Designing an antibody against a viral terminase

The target is a terminase from a viral metagenome, possibly just one domain of the protein. The binder is an antibody Fv, made of heavy-chain and light-chain variable domains.

Target sequence: MGLSYYWKLRQRVEICHIEIKKKLDALVQAPPEDTTMEKLYDIVKLAAIRDQLERRATLLINEDTY

Starting antibody: VH: EVQLVESGGGLVQPGGSLRLSCAASGFTFKYYQDHWVRQAPGKGLEWVAYIKTILDSASYADSVKGRFTISADTSKNTAYLQMNSLRAEDTAVYYCAREVHSFESDDGLKFIDVIQYWGQGTLVTVSS VL: DIQMTQSPSSLSASVGDRVTITCRASQSIENELAWYQQKPGKAPKLLIYSATSLQSGVPSRFSGSRSGTDFTLTISSLQPEDFATYYCQQSYSEKYTFGQGTKVEIK

A model of the two together, with the target as the first chain:
């Protein structure tokens, strides 16, 4: 059982959450003309990474039906 | 450009204490975790401790747990190792190292997690 | 604790040789393994992360591979600057551990 590794994956998820929040806050506070599609895509990419890590963490603990 | 510098090493008697510092400069990474790794003379590398600065949590090797404390002051971009109840077997060069987290790769979106940056080391000698 | 057993402890090789160093984990560690190079009097230098990924700025003659709990560092054509000690290191658990090291010497 890799419970230590499960928590490592959860930590990576949390880091993604923090980075997504920072990027969103920066866009809200910047002038509208500074918001580019590239910056928006960066946030979408981070959300995709977070979702993959979350799925991996869930699979790690789902050896049986709980 | 990117640099970690250890300080605080020296000669100390058994049972004594020392505090090591690791000053970081030139970093552009937002996410990191700091490590101490030691190397006794003529021996291999031994991991000592890390601190996760975002989560304010730490982990220690069994050989130092209860005697050493890792901490960080993010406003000074500096990590510390407080070493108490020192023993002869603690004699080593102590490296600080920084594990960086990033989200880039050549082939797509990955969470990257690596101990990429190392200081020069500081010598701690525990002897009567 | 997860033990990392490196082999060989040392080897002698000539410039141009293919060099293979192995590291066995005492349990599954997924791909949470790194390889480092260390020269005398210097700090370690990261070569490979995530078992197989080449660190930026590291020559392409270095490669990493994994088979189960067995990990391999390969230097395809040894260069004079590659004579050093090599370490594997796992980051799977909360207590990181290094292998004991492999010294690569000139023959």
């Amino acid at each position: 059982m890799g419970l230590s590794y499960y928590w490592k994956l959860r930590q990576r998820v949390e880091i993604c959450h923090i980075e997504i929040k920072k990027k969103l806050d920066a866009l809200v506070q910047a002038p509208p003309e500074d918001t580019t599609m590239e910056k928006l895509y960066d946030i979408v990419k981070l959300a995709a990474i977070r979702d993959q890590l979350e799925r991996r963490a869930t699979l790690l603990i789902n050896e049986d039906t709980y | 450009e990117v640099q970690l510098v250890e300080s605080g090493g020296g000669l100390v008697q058994p049972g004594g204490s020392l505090r090591l510092s690791c000053a970081a400069s030139g970093f552009t990474f937002k996410y990191y975790q700091d490590h101490w790794v030691r190397q006794a003379p003529g021996k291999g590398l031994e991991w000592v401790a890390y601190i996760k600065t975002i989560l304010d949590s730490a982990s220690y090797a069994d050989s130092v747990k209860g005697r050493f404390t890792i901490s960080a002051d993010t406003s000074k971009n500096t990590a510390y190792l407080q070493m108490n109840s020192l023993r002869a077997e603690d004699t080593a060069v102590y490296y600080c190292a920084r594990e960086v987290h990033s989200f880039e790769s050549d082939d797509g979106l990955k969470f990257i997690d690596v101990i990429q940056y190392w200081g020069q080391g500081t010598l701690v000698t525990v002897s009567s | 604790d997860i033990q990392m057993t490196q082999s060989p402890s040392s080897l002698s090789a000539s410039v141009g040789d293919r060099v293979t160093i192995t590291c066995r984990a005492s349990q599954s560690i997924e791909n949470e393994l790194a390889w480092y190079q260390q020269k005398p009097g210097k700090a370690p230098k990261l070569l490979i992360y995530s078992a197989t990924s080449l660190q930026s700025g590291v020559p392409s003659r270095f490669s990493g591979s994994r088979s189960g709990t067995d990990f391999t560092l390969t230097i395809s054509s040894l260069q004079p600057e590659d004579f050093a000690t090599y370490y594997c290191q796992q980051s799977y658990s909360e207590k990181y551990t290094f292998g004991q090291g492999t010294k690569v010497e000139i023959k």

The site is almost entirely helical, taking in target residues from S4 to K22 and from K45 to R56. Residues are numbered sequentially along each chain, rather than by an antibody scheme. All structures here are models, and every effect on binding is predicted from them, not measured. Each mutant is compared with the parent sequence, meaning the best design so far.

Problem: Heavy-chain K30, in CDR-H1, has no steady contact with the target. What does K30S do?

Solution: Predicted affinity rises, and this mutant becomes the parent sequence. S30 hydrogen-bonds to target E19, as does heavy-chain H101, although heavy-chain Y31 leaves target I18. The short hydroxyl side chain may fit beside the glutamate better than a long, flexible lysine.

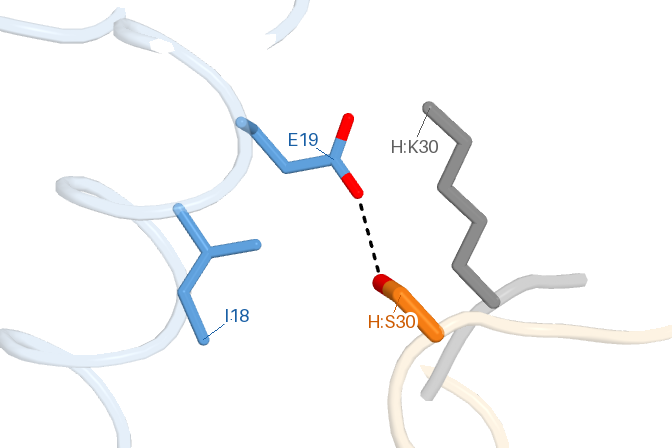
Heavy-chain K30S near target I18 and E19, with the old binder overlaid on the new pose; the old side chain is gray, the new one orange and target residues blue. These views use one predicted model apiece and draw its polar contacts as dashes; the text goes by what most predictions agree on, which may be fewer bonds.

Problem: In CDR-H3, heavy-chain H101 touches target I15 and hydrogen-bonds to E19, while heavy-chain S105 rests against target K45 and hydrogen-bonds to it. What happens with H101K and S105T?

Solution: Predicted affinity falls. The antibody shifts, K101 moves to target Q11, and T105 has no steady partner. Heavy-chain F103 also loses target E19 and L46, so a displaced loop may be the cost.

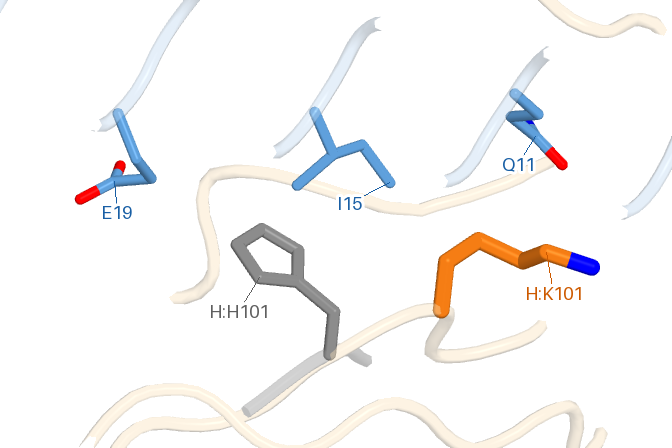
Heavy-chain H101K with target Q11, I15 and E19.

Problem: What if heavy-chain H101K is made alone, at that same contact with target I15 and E19?

Solution: Predicted affinity is essentially unchanged, and the parent sequence stays. K101 keeps I15 but lacks the bond to E19. Lysine's hydrocarbon stem can apparently stand in for the ring, which suggests that the previous drop needed S105T or the combination.

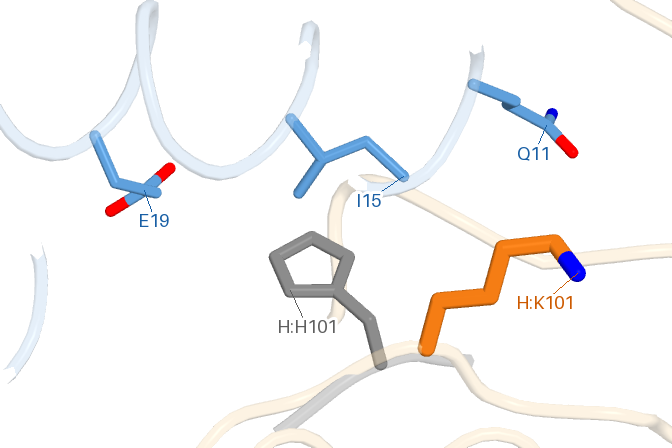
Heavy-chain H101K, made alone, with target Q11, I15 and E19.

Problem: Heavy-chain K52, in CDR-H2, lies against target Q11, and heavy-chain S105 bonds to K45. Light-chain S91, in CDR-L3, has a backbone hydrogen bond with target K8. How does a mutant with heavy-chain K52L and S105T plus light-chain S91D fare?

Solution: Predicted affinity is far lower. L52 still touches Q11, and D91 adds a salt bridge to K8 and a backbone bond with target S4, but T105 lets go of K45. The new charge pair evidently cannot make up for the losses, which cannot be pinned on one mutation.

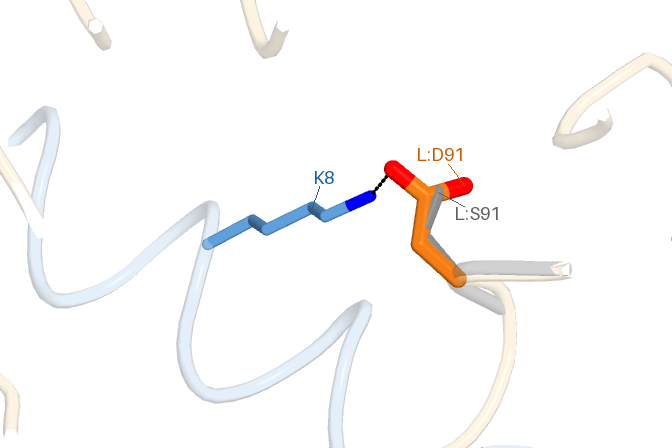
Light-chain S91D beside target K8, with the old binder overlaid on the new pose.

Problem: Heavy-chain K52 touches target Q11, heavy-chain F103 sits against E19, L46 and I49, and light-chain E30, in CDR-L1, meets target Y5. What comes of heavy-chain K52F and F103Y with light-chain E30Y?

Solution: Predicted affinity holds about level, so nothing is kept. F52 moves to I15, Y103 retains L46 and I49, and Y30 stays on Y5. The aromatic rings seem to trade one set of contacts for a comparable one.

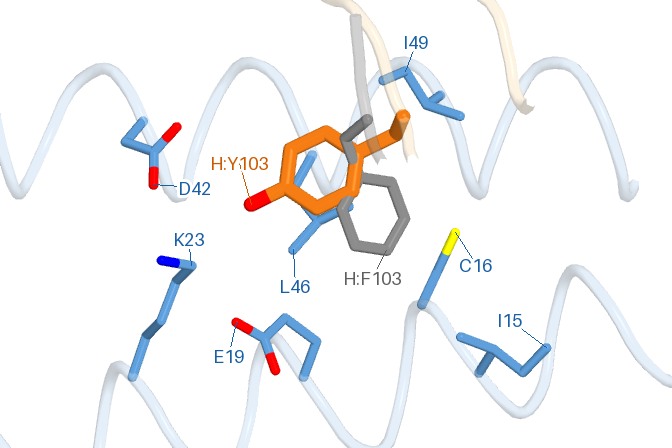
Heavy-chain F103Y among target I15, C16, E19, K23, D42, L46 and I49.

Problem: Heavy-chain F103 spans target E19, L46 and I49. What is the effect of F103E alone?

Solution: Predicted affinity drops. E103 finds no stable contact. A carboxylate is a poor match for leucine and isoleucine, and E19 probably repels it too.

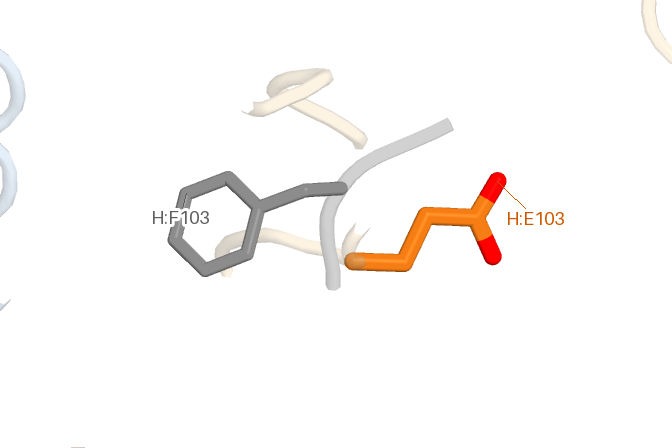
Heavy-chain F103E, with the old binder overlaid on the new pose and no target residue near enough to draw.

Problem: Heavy-chain S105 bonds to target K45, and heavy-chain F111, also in CDR-H3, nestles among R12, I15, C16 and L53. What do S105E and F111Y do?

Solution: There is little change in predicted affinity, and the parent sequence stands. E105 has a backbone hydrogen bond with K45 but no salt bridge. Y111 keeps the phenylalanine's neighbors and adds target I49, so there appears to be room for a hydroxyl.

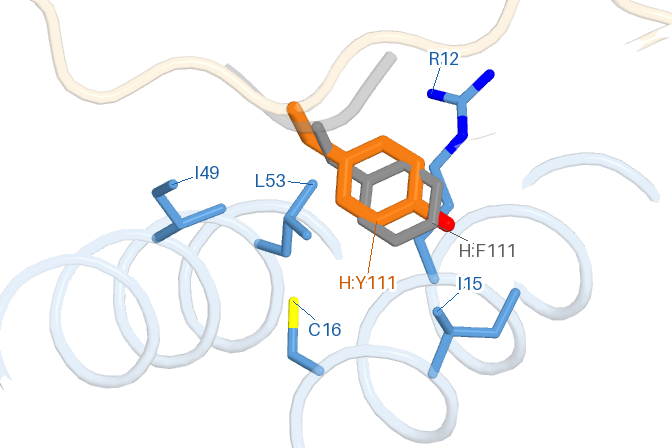
Heavy-chain F111Y with target R12, I15, C16, I49 and L53.

Problem: Heavy-chain F103 covers target E19, L46 and I49, next to heavy-chain F111 on R12, I15, C16 and L53. What if F103A is paired with F111Y?

Solution: Predicted affinity falls sharply. The pose changes, A103 only grazes the target, and Y111 is left with R12, to which it hydrogen-bonds. Since the previous mutant tolerates F111Y, losing the ring at 103 is the likelier cause.

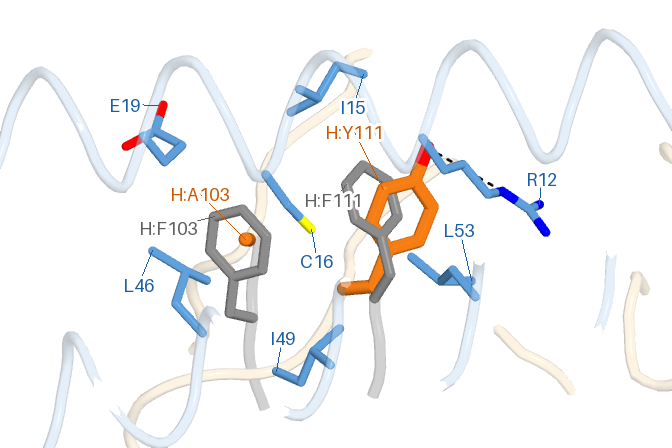
Heavy-chain F111Y and F103A with target R12, I15, C16, E19, L46, I49 and L53.

Problem: Heavy-chain S105 contacts target K45, while nearby heavy-chain G108 has no steady partner. What follows from S105T with G108S?

Solution: Predicted affinity is higher, giving a new parent sequence. This time T105 stays against K45, with a backbone hydrogen bond. Heavy-chain Y31 gains target I18 and takes over the bond to E19 from heavy-chain S30 and H101. S108 makes no steady contact, but replacing a flexible glycine may settle the loop so that threonine fits.

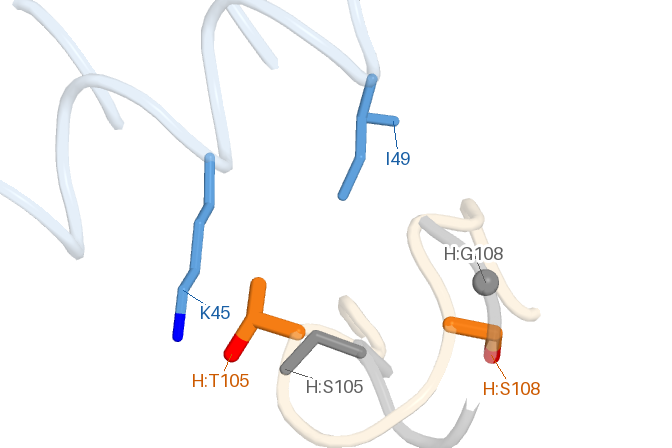
Heavy-chain S105T and G108S near target K45 and I49.

Problem: Heavy-chain F103 now touches target C16 as well as E19, L46 and I49. Light-chain S91 has its backbone bond with K8, and light-chain S93 brushes target S4. How do heavy-chain F103Q and light-chain S91I and S93H fare?

Solution: Predicted affinity is much lower. The complex cannot be modelled reliably, so there are no new contacts to interpret. Losing the ring at 103 is a plausible contributor.

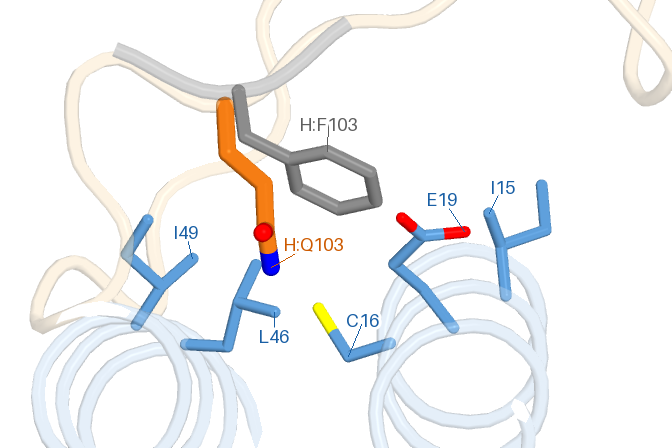
Heavy-chain F103Q overlaid on the earlier design's pose, with target I15, C16, E19, L46 and I49.

Problem: Heavy-chain D107, in CDR-H3, has no steady target contact, and light-chain S91 bonds through its backbone to K8. What about heavy-chain D107S with light-chain S91D?

Solution: Predicted affinity falls. D91 keeps the backbone bond and again forms a salt bridge with K8, while S107 stays out of contact. The contacts do not explain the drop, though stripping water from an aspartate can cost more than a salt bridge returns.

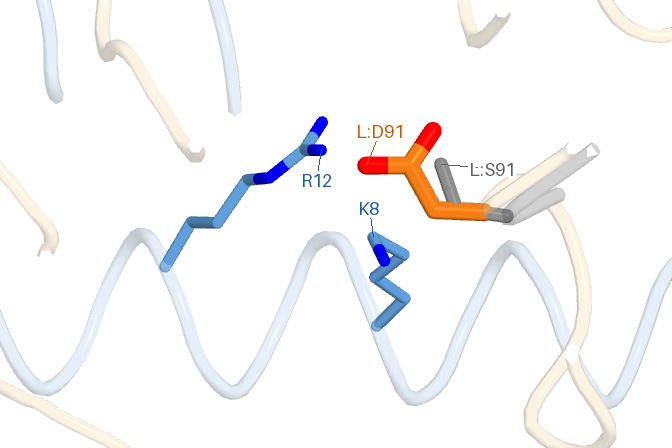
Light-chain S91D with target K8 and R12.

Problem: Heavy-chain F29, in CDR-H1, has no steady target contact, heavy-chain K52 now hydrogen-bonds to Q11, and heavy-chain H101 leans on I15. What happens with F29Y, K52L and H101K?

Solution: Predicted affinity rises, and all three mutations enter the parent sequence. Y29 stays off the target, L52 only skims Q11, and K101 remains on I15. No new contact accounts for the gain, and no single mutation can be credited.

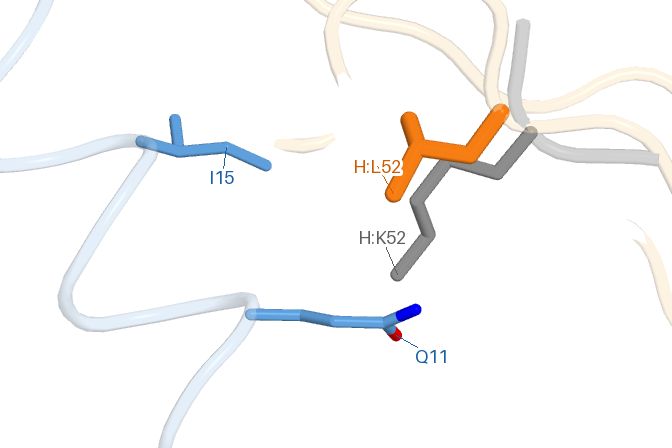
Heavy-chain K52L near target Q11 and I15.

Problem: Heavy-chain F103 lies across target C16, E19, L46 and I49, and heavy-chain D113, in CDR-H3, forms a salt bridge with R12. What do F103Y and D113E bring?

Solution: The mutant has lower predicted affinity. E113 reaches both K8 and R12 with salt bridges, but Y103 keeps only L46 and I49. The lost packing, or the longer acid's extra flexibility, may outweigh the added charge pair.

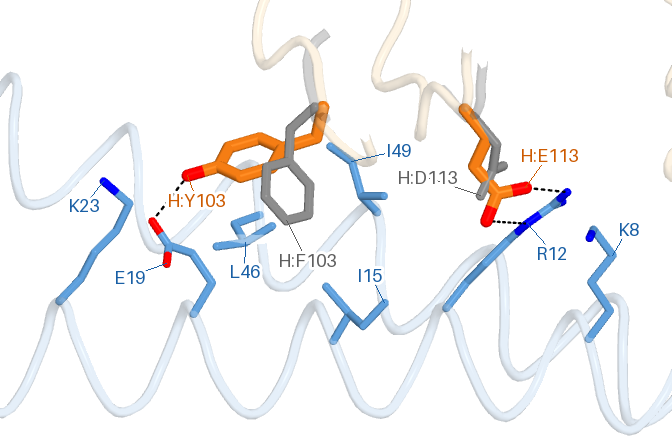
Heavy-chain F103Y and D113E with target K8, R12, I15, E19, K23, L46 and I49.

Problem: Heavy-chain S57, in CDR-H2, hydrogen-bonds to target Q11, heavy-chain F103 occupies its patch around L46 and I49, and light-chain Y92, in CDR-L3, rests on Y5. What results from heavy-chain S57D and F103H with light-chain Y92R?

Solution: Predicted affinity falls steeply. The antibody repositions, leaving D57 just brushing target R12 and H103 just brushing V44. R92 touches target L59 but sits near the like charge of R55. Making two aromatic contacts more polar at once probably unseats the interface.

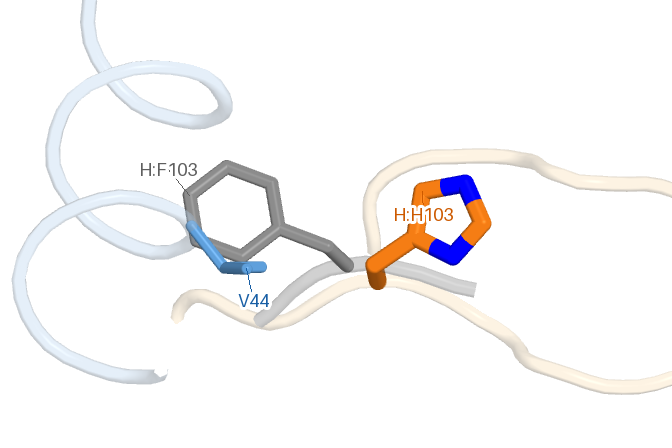
Heavy-chain F103H near target V44, with the old binder overlaid on the new pose.

Problem: Heavy-chain Y50 lightly touches target Q11, heavy-chain F111 sits among R12, I15, C16 and L53, and light-chain Y96, in CDR-L3, hydrogen-bonds to K8. How do heavy-chain Y50G and F111Y with light-chain Y96D compare?

Solution: Predicted affinity is lower. Y111 preserves the old contacts, but G50 and D96 have no steady partners, and light-chain E94 loses its backbone bond with target S4. Removing the two large tyrosines is the likelier cause, with aspartate perhaps too short to reach K8.

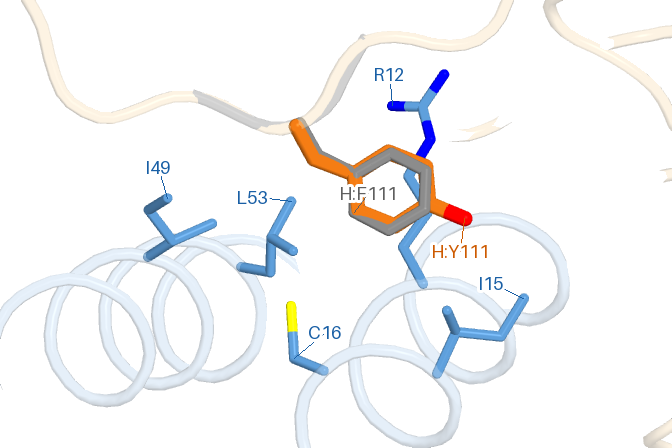
Heavy-chain F111Y surrounded by target R12, I15, C16, I49 and L53.

Problem: Heavy-chain Y31 lies along target I15, I18 and E19, hydrogen-bonding to the last. Heavy-chain L55, in CDR-H2, touches Q11 and E14, and light-chain S91 has its backbone bond with K8. What do heavy-chain Y31N and L55H with light-chain S91N do?

Solution: Predicted affinity drops a long way. N91 keeps the backbone bond, but the pose moves, N31 and H55 hardly reach the target, and heavy-chain F103 loses C16 and E19. The more polar replacements probably cannot cover the helix as tyrosine and leucine do.

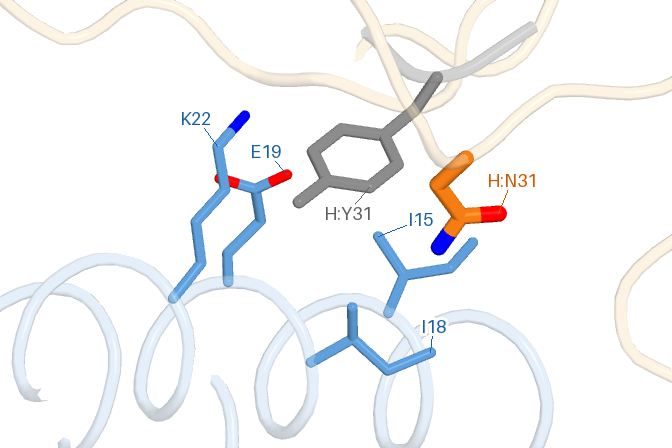
Heavy-chain Y31N with target I15, I18, E19 and K22.

Problem: Heavy-chain S57 hydrogen-bonds to target Q11, and heavy-chain F103 contacts C16, E19, L46 and I49. What is the effect of S57L with F103Y?

Solution: Predicted affinity goes down. L57 touches Q11 but cannot hydrogen-bond through its side chain, and Y103 loses C16. Either loss could contribute.

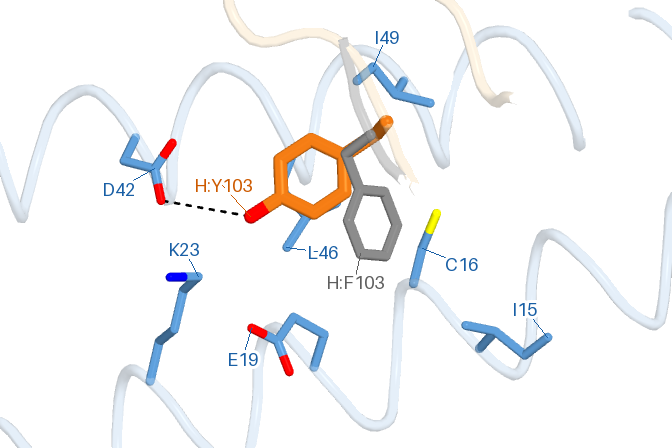
Heavy-chain F103Y with target I15, C16, E19, K23, D42, L46 and I49.

The best design is the mutant that adds F29Y, K52L and H101K to the earlier K30S, S105T and G108S, all heavy-chain mutations. Its interface is modelled with confidence, and its predicted affinity is far higher than the starting antibody's.

Final antibody: VH: EVQLVESGGGLVQPGGSLRLSCAASGFTYSYYQDHWVRQAPGKGLEWVAYILTILDSASYADSVKGRFTISADTSKNTAYLQMNSLRAEDTAVYYCAREVKSFETDDSLKFIDVIQYWGQGTLVTVSS VL: DIQMTQSPSSLSASVGDRVTITCRASQSIENELAWYQQKPGKAPKLLIYSATSLQSGVPSRFSGSRSGTDFTLTISSLQPEDFATYYCQQSYSEKYTFGQGTKVEIK

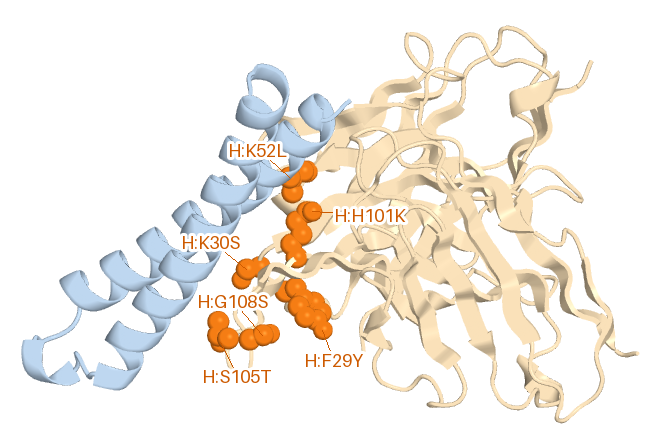
The final complex, with the target pale blue, the antibody pale orange and side chains that differ from the start as orange spheres.

The predictions favor aromatic rings at heavy-chain 103 and 111, covering the largely nonpolar patch formed by target I15, C16, L46, I49 and L53. Phenylalanine is the safest choice at both, with tyrosine sometimes tolerated. Around them, the favored heavy-chain residues are Y31 across target I15, I18 and E19, L55 and the hydrogen-bonding S57 at Q11, and T105, accompanied by S108, at K45. Serine is preferred to lysine at heavy-chain 30.

Along the rest of the site, the models favor keeping the acids heavy-chain D113 and light-chain E32 against target R12, light-chain Y92 on Y5, and light-chain S91 and Y96 at K8. They argue against small or polar residues at heavy-chain 103 and against shrinking the contacting tyrosines. Replacing light-chain S91 or adding salt bridges to K8 also looks unpromising, although those changes are only tested alongside other mutations.